# Side-chain substitutions in an antibody Fv designed against a DUF1244 protein

The site considered here, on a DUF1244 domain-containing protein from Erythrobacter, is a largely helical surface that mixes hydrophobic side chains with charges of both signs. An antibody must cover the former without leaving the latter buried and unpaired. Nothing here has been assayed: all structures and effects on binding are model predictions.

Target: MDTNTDPLDQLPDAVAATAFRRLVRHLRHRHDAQNIDLMGLAGFCRNCLADWIVDGGFDGDKATAREVIHGMPQDEWKATRQTPATPEQLARMEASLARNAKE

Starting Fv: VH: EVQLVESGGGLVQPGGSLRLSCAASGFTFDMHSDHWVRQAPGKGLEWVASIIDKLDVASYADSVKGRFTISADTSKNTAYLQMNSLRAEDTAVYYCARVDYGSDRSRRYFDYWGQGTLVTVSS VL: DIQMTQSPSSLSASVGDRVTITCRASQSIDDLLAWYQQKPGKAPKLLIYSASNLQSGVPSRFSGSRSGTDFTLTISSLQPEDFATYYCQQSYTLPWTFGQGTKVEIK

Predicted structure:
């Protein structure tokens, strides 16, 4: 028995992929949750998911990966879903990113 | 190894437009913001605009709001400054600079600067 | 917007002198102040961050301090390469603003 095995790493790829696709579709549905709010709360956002599929070997550029995650082109999301950042949202984001820097 | 390279400066008449580019290379950090800072001849430094690339969120100085648009092309690791309705007072060297959030501490300071690109707005 | 009042606007000094440059913020900015050095035709170079922390590669003769909204850059023993213009910058809130600069000239 490998004493360092994380149960998450034992999850079959197909099961993990199904869960990931459900997560992404849920985040598309919840477009009221702004990327800056997600970043402030949890230290990641939809654009982070796009970066992670690129890191995993996605055959395309970052803009195309963002379109995969958002379900529409980046410019369309910005125009139809994204609201201007408030000073409070920016402050929460910066505090959250400080916690991310801890390895 | 780490570089920021500006391009797109030049001579333009009042009311004209220019697009500046800031190409980044050698960076390994996950989260950053790109900034434009300008310096008029013989004058001090003025912050102009920033974009948080991962969030595609932009902010502007009042002096340029409505006329300048900052953007990023994530596939090219490049930020842009679209400058419209240029005025004589926009004449300056434009520097790009980057703030890196991905280290083991929050940093709100410009460690990395480009060489600057001159924009001259003159009749 | 937060105004950064930098003084003096220029000074003349000799190699070996102790040089002090000050910035006052128009409101509290905590320690979120940086000092930059700029030589003619070059981009600014970060010297001090978070009011008092020395950036990597910057000589130890440079130091920064804070008292309330007053911030000080000190060069303990001026060297020939230190003749330049120095700027403070607050990063507490956007727009991030700079002091007007202090030109340090050879006497």
């Amino acid at each position: 028995m490998d004493t360092n095995t994380d149960p998450l790493d034992q999850l079959p790829d197909a099961v993990a992929a199904t869960a990931f696709r459900r997560l992404v579709r849920h985040l598309r549905h919840r477009h009221d949750a702004q990327n800056i709010d997600l970043m402030g709360l949890a230290g990641f956002c939809r654009n982070c998911l796009a970066d992670w599929i690129v890191d995993g070997g996605f055959d395309g550029d970052k803009a195309t990966a963002r379109e995969v995650i958002h379900g529409m082109p980046q410019d369309e999301w910005k125009a139809t879903r994204q609201t201007p950042a408030t000073p409070e949202q920016l402050a929460r984001m910066e505090a959250s990113l400080a916690r991310n820097a801890k390895e | 190894e780490v570089q920021l390279v500006e391009s797109g400066g030049g001579l333009v008449q009042p009311g004209g437009s220019l697009r500046l580019s800031c190409a980044a290379s050698g960076f390994t950090f996950d989260m950053h913001s790109d900034h434009w800072v300008r310096q008029a001849p013989g004058k001090g430094l003025e912050w102009v605009a920033s974009i948080i690339d991962k969030l595609d969120v932009a902010s502007y100085a009042d002096s340029v709001k409505g006329r300048f648009t900052i953007s990023a092309d994530t596939s090219k690791n490049t930020a842009y400054l679209q400058m419209n309705s240029l005025r004589a007072e926009d004449t300056a060297v434009y520097y790009c600079a980057r703030v890196d959030y991905g280290s083991d501490r929050s940093r709100r300071y410009f460690d990395y600067w480009g060489q600057g690109t001159l924009v001259t707005v003159s009749s | 917007d937060i105004q950064m009042t930098q003084s003096p606007s220029s000074l003349s000094a000799s190699v070996g002198d102790r040089v002090t440059i000050t910035c006052r913020a128009s409101q509290s900015i905590d320690d979120l102040l940086a000092w930059y050095q700029q030589k003619p035709g070059k981009a600014p170079k970060l010297l001090i961050y978070s009011a008092s922390n020395l950036q990597s590669g910057v000589p130890s003769r440079f130091s920064g301090s804070r008292s309330g909204t007053d911030f000080t850059l000190t060069i303990s023993s001026l060297q020939p390469e230190d003749f330049a213009t120095y700027y403070c910058q607050q990063s507490y809130t956007l727009p991030w603003t700079f002091g007007q600069g202090t030109k340090v000239e050879i006497k």

Numbering is sequential along each chain. Antibody residues are marked VH or VL, and all others belong to the target. Each mutant is compared with the reference, the best design up to that point.

1. VH Tyr101→Arg's neighbour-free description aside, the first mutant is VH Tyr101→Ser/Ser103→Arg, which is predicted to be strongly deleterious. In the reference, VH Tyr101 rests on Leu97 and VH Ser103 grazes Ala101, whereas the mutant cannot be placed reliably. Losing aromatic cover and adding a bulky cation could each contribute.

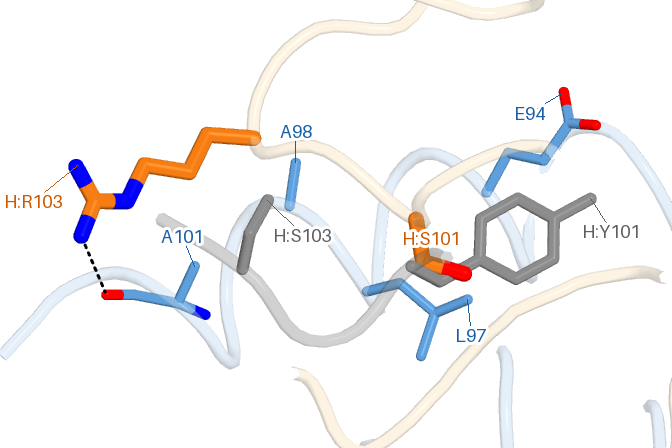
VH Tyr101→Ser/Ser103→Arg near Glu94, Leu97, Ala98 and Ala101, with old side chains in gray, new ones in orange and target residues in blue. Dashes in these pictures mark polar contacts in a single prediction; the description keeps to bonds found in a majority of the models.

2. VH Met31→Lys/Asp56→Tyr is also predicted to be strongly deleterious, and yields no dependable binding mode. VH Met31 lay against Met39 and Leu97, a hydrophobic patch probably ill suited to lysine. VH Asp56 formed a salt bridge with Lys78, which tyrosine cannot, and a backbone hydrogen bond with Gln82.

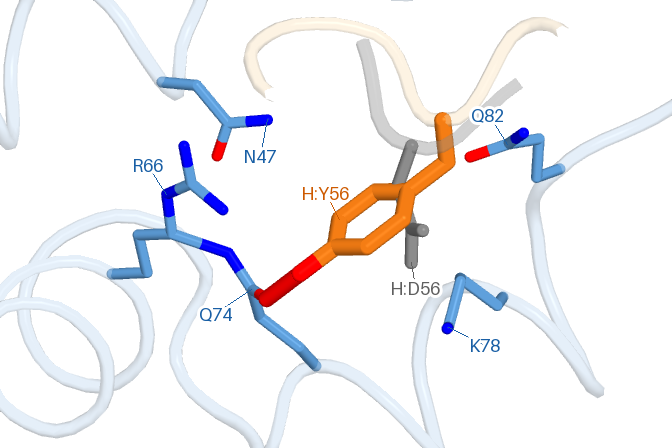
VH Asp56→Tyr beside Arg66, Gln74, Lys78 and Gln82.

3. For VH Leu55→Asn/Asp56→Lys/Asp104→Asn, the predicted effect is severely deleterious. The complex becomes uncertain. VH Leu55 was nestled among Asn35, Ile36, Met39, Cys45 and Met93, while VH Asp104 only brushed Ala101. A polar amide in that pocket and a cation facing Lys78 are both plausible causes.

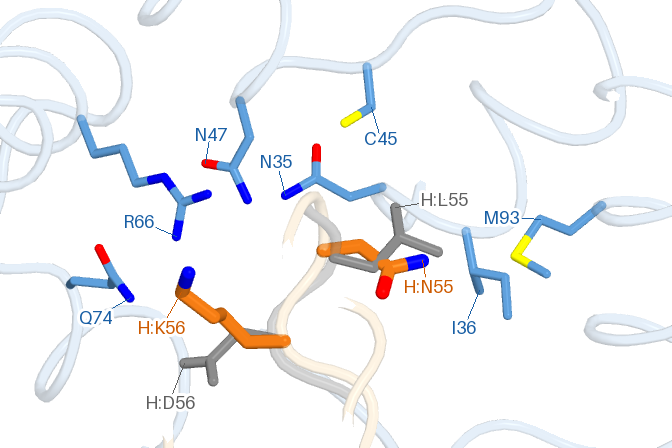
VH Leu55→Asn/Asp56→Lys near Ile36, Cys45, Arg66 and Met93, with the mutant laid onto the reference pose.

4. VH Val57→Leu is predicted to be beneficial and becomes the reference. Valine only skimmed Gln82 and Ala85; leucine settles against Gln82, presumably through its longer reach. Elsewhere, VH Thr74 gains a hydrogen bond to Lys62, VH Tyr101 contact with Met93 and VH Asp104 a salt bridge to Lys102, although VH Leu55 loses Met39.

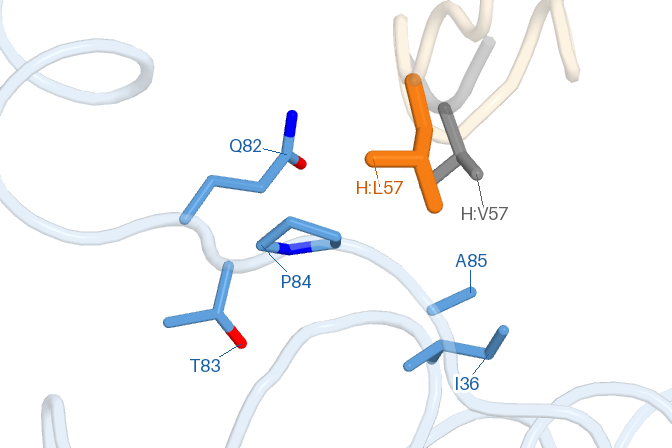
VH Val57→Leu beside Gln82, Thr83, Pro84 and Ala85.

5. The prediction for VL Tyr92→Pro is neutral, so the reference stands. Either residue makes only glancing contact with Pro87, suggesting a peripheral position. The salt bridge from VH Asp104 to Lys102 disappears without evident cost.

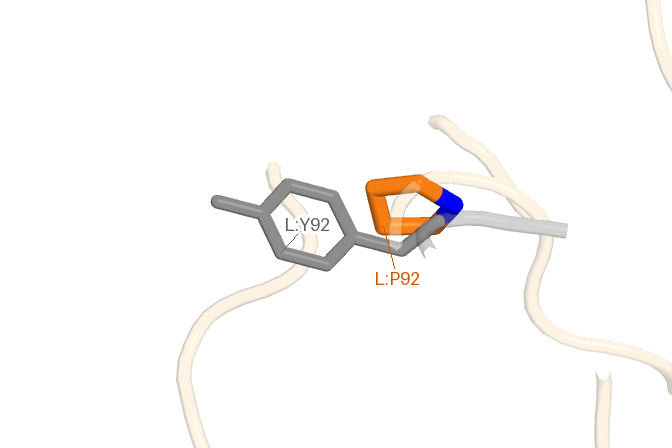
VL Tyr92→Pro, with no target residue close enough to be drawn.

6. VH Met31→Val/VL Leu94→Tyr is predicted to be beneficial, and both substitutions are carried forward. VH Val31 keeps Leu97 but gives up Met39, which VH Leu55 regains along with a backbone hydrogen bond to Gln82. VL Tyr94 lies against Leu90, where leucine had no stable contact. VH Asp56 loses a hydrogen bond to Gln74, and VH Asp104 its bridge to Lys102. Broader hydrophobic coverage may explain the gain, but neither substitution is tested alone.

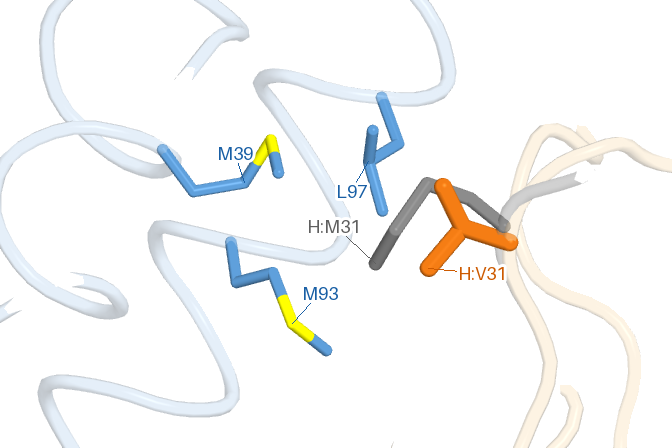
VH Met31→Val near Met39, Met93 and Leu97.

7. VH Ser103→Thr is predicted to be neutral and is not kept. Serine has no persistent partner, and threonine just reaches Ala98, apparently too little to matter.

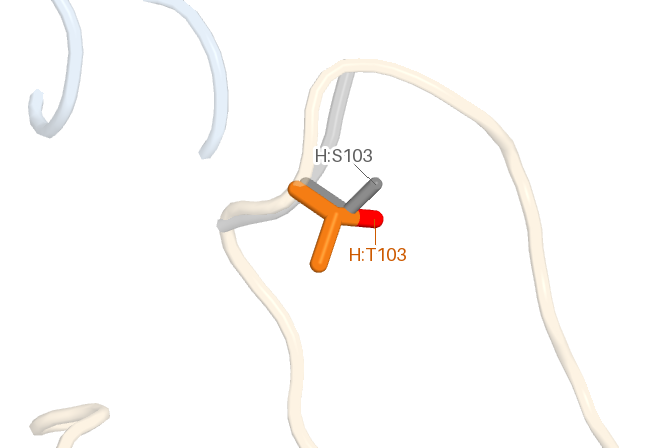
VH Ser103→Thr, with no target residue near enough to be shown.

8. With VH Arg108→Lys, the model predicts a deleterious effect. Lysine preserves both the packing and the salt bridge with Glu94, so the local contacts do not explain this. Farther away, VH Leu55 loses its backbone hydrogen bond to Gln82, and VH Leu57 trades Gln82 for Ala85. Arginine's broad guanidinium group may seat the Fv better.

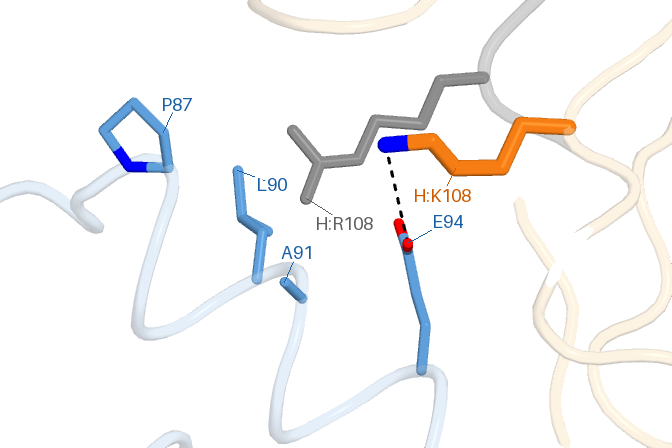
VH Arg108→Lys near Pro87, Leu90, Ala91 and Glu94.

9. VH Asp53→Glu/Arg105→Pro is neutral in prediction, leaving the reference unchanged. Glutamate keeps the aspartate's salt bridge to Lys62 and backbone hydrogen bond to Arg66, and adds a bridge to Arg66. Proline lightly meets Glu94 and Ala98, where arginine had no lasting contact. The extra ion pair brings no net gain.

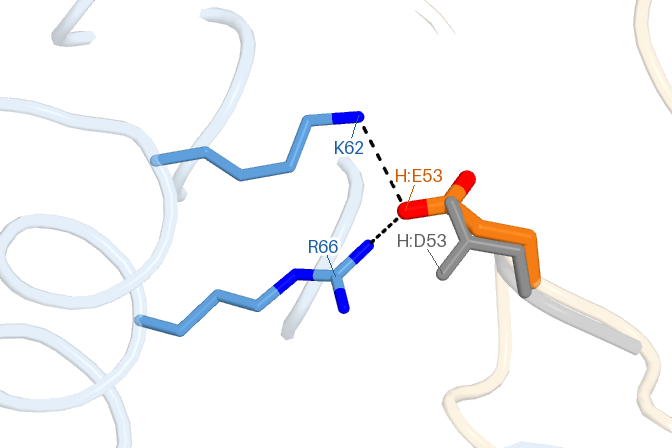
VH Asp53→Glu facing Lys62 and Arg66.

10. VH Asp56→Gly is predicted to be strongly deleterious. The contacts with Lys78 and Gln82 vanish and the Fv shifts, separating VH Asp53 from Lys62 and Arg66, and VH Leu55 from Met39. This single substitution suggests that the aspartate anchors CDR-H2, though glycine's flexibility may add to the damage.

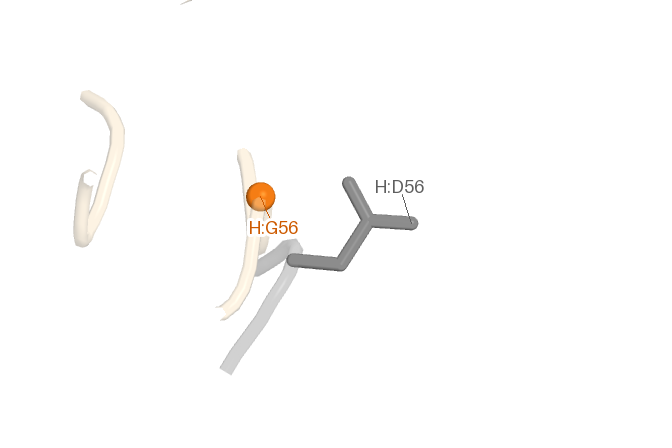
VH Asp56→Gly, with the reference laid onto the new pose and no target residue close enough to be drawn.

11. A deleterious effect is predicted for VH Arg108→Leu. Leucine still leans on Glu94 but cannot pair with its charge, and VH Leu55 again loses its bond to Gln82. Taken with the lysine mutant, this suggests that neither bulk nor charge alone replaces arginine.

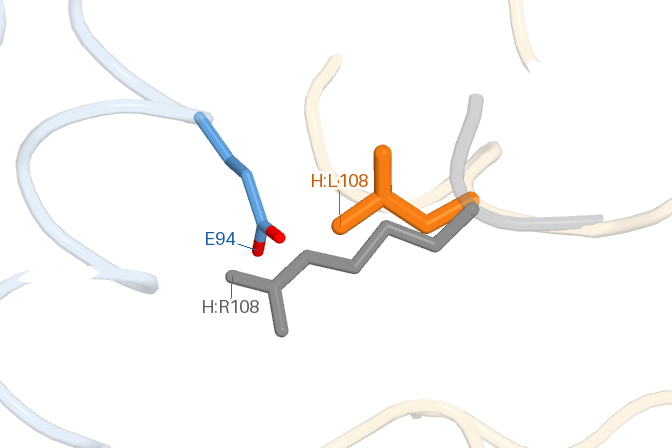
VH Arg108→Leu beside Glu94, with the reference laid onto the new pose.

12. VH Leu55→Trp is predicted to be severely deleterious. Leucine fitted among Asn35, Ile36, Met39 and Cys45 while bonding to Gln82 through the backbone; with tryptophan, no credible arrangement emerges. The indole is probably too large for this pocket.

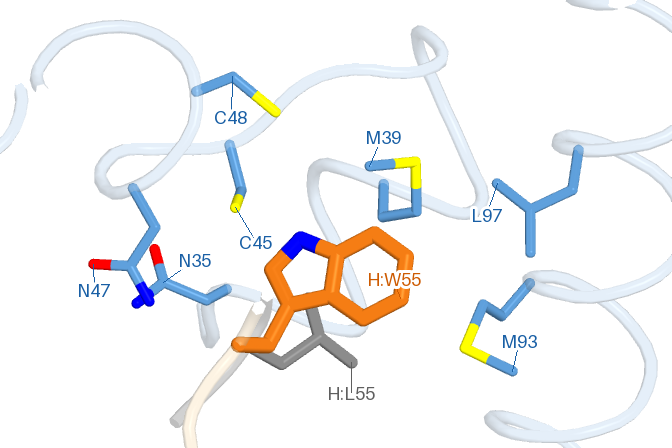
VH Leu55→Trp among Asn35, Met39, Cys45 and Met93.

13. For VH Leu57→Asn/Tyr101→Arg, the prediction is strongly deleterious. Asparagine leaves Gln82 and scarcely reaches Ala85 and Leu90. Arginine forms a salt bridge with Glu94 but forfeits the tyrosine's packing across Met93, Glu94 and Leu97. Met93 exchanges VH Ile52 for VH Leu55, which loses Cys45, and VH Asp53 parts from Lys62. The new ion pair apparently cannot repay these combined losses.

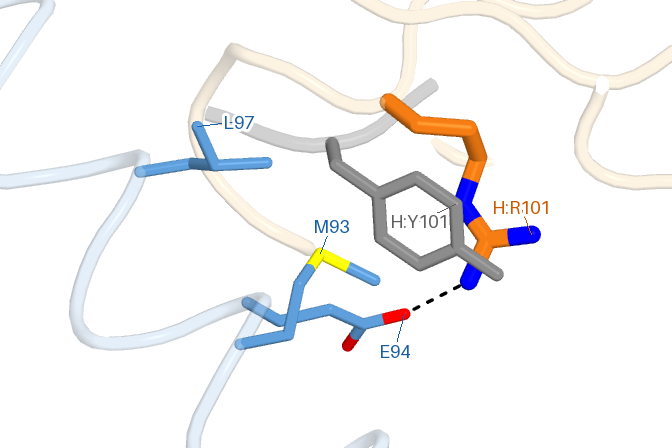
VH Tyr101→Arg near Met93, Glu94 and Leu97.

14. VH Asp53→Glu/Asp100→Glu/Arg105→Pro is predicted to be beneficial and becomes the reference. The salt bridge from VH position 53 moves from Lys62 to Arg66, VH Leu57 gains Ala85, and VH Ser106 forms a hydrogen bond to Glu94. VH positions 100 and 105 have no stable target contact before or after. Since mutant 9 was neutral, VH Glu100 makes the difference in this background, perhaps by reshaping CDR-H3.

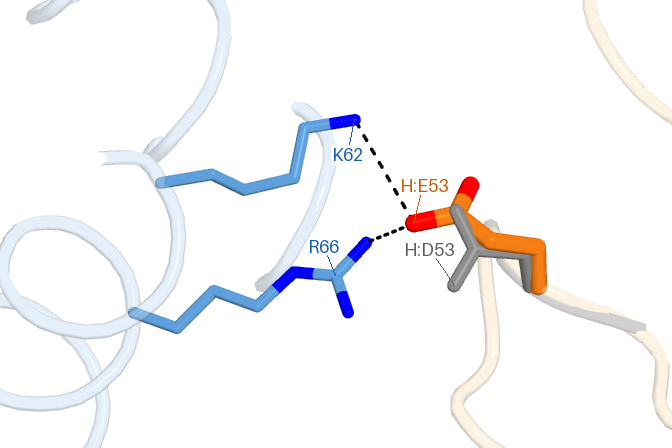
VH Asp53→Glu beside Lys62 and Arg66.

15. VH Glu53→Asn/Ser103→Pro is predicted to be deleterious. Asparagine retains only a faint contact with Arg66, losing the salt bridge and backbone hydrogen bond. Proline presses on Ala101, where serine grazed Ala98. VH Lys54 gains Met39 and VH Pro105 gains Glu94, but VH Leu57 loses Ala85 and VH Ser106 its bond to Glu94. Either the missing charge or a stiffer loop could be responsible.

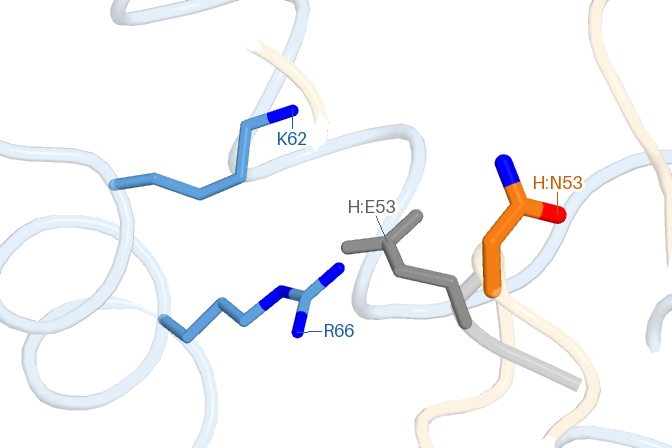
VH Glu53→Asn near Lys62 and Arg66.

16. The predicted effect of VH Tyr101→Phe/Ser106→Gly/VL Thr93→Asp is neutral, and the reference stands. Phenylalanine keeps Met93 and Glu94 and adds Leu97, suggesting that the ring matters more than the hydroxyl. Glycine bonds to Glu94 through the backbone in place of serine's hydrogen bond, and VH Pro105 also meets Glu94. Aspartate, like threonine, rests on Pro87.

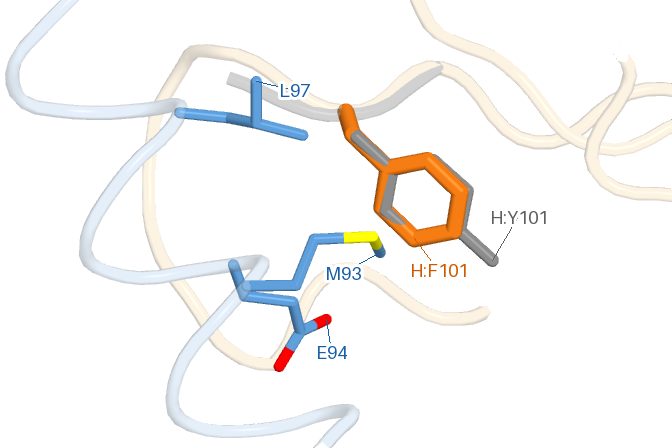
VH Tyr101→Phe against Met93, Glu94 and Leu97.

The best design is mutant 14, which carries VH Met31→Val/Asp53→Glu/Val57→Leu/Asp100→Glu/Arg105→Pro/VL Leu94→Tyr. Its interface is modelled with confidence, and it is predicted to be far better than the starting Fv.

Final Fv: VH: EVQLVESGGGLVQPGGSLRLSCAASGFTFDVHSDHWVRQAPGKGLEWVASIIEKLDLASYADSVKGRFTISADTSKNTAYLQMNSLRAEDTAVYYCARVEYGSDPSRRYFDYWGQGTLVTVSS VL: DIQMTQSPSSLSASVGDRVTITCRASQSIDDLLAWYQQKPGKAPKLLIYSASNLQSGVPSRFSGSRSGTDFTLTISSLQPEDFATYYCQQSYTYPWTFGQGTKVEIK

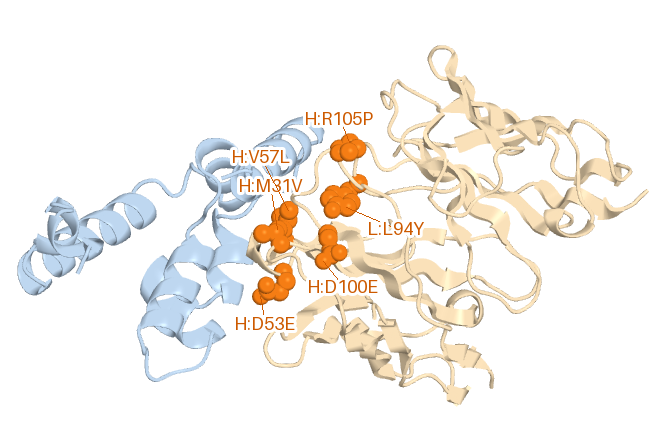
The final complex, with the target in pale blue, the Fv in pale orange and side chains that differ from the start as orange spheres.

The predictions favor an interface centered on CDR-H2: leucine at VH 55 in the pocket around Ile36 and Met39, aspartate at VH 56 for Lys78, leucine at VH 57 against Gln82, and an acid at VH 53 near Arg66. VH Lys54 pairs with Asp51 but is never varied. Along the helix bearing Glu94, they favor arginine at VH 108 and an aromatic ring at VH 101, and the best design covers Leu97 with VH Val31 and Leu90 with VL Tyr94. VH Glu100 appears to help indirectly, in the presence of VH Glu53 and Pro105. The predictions disfavor overfilling the pocket, removing the acid at VH 56 and replacing VH Arg108, even with lysine. On the evidence of combined substitutions, they also disfavor trading hydrophobic contacts for polar or charged side chains.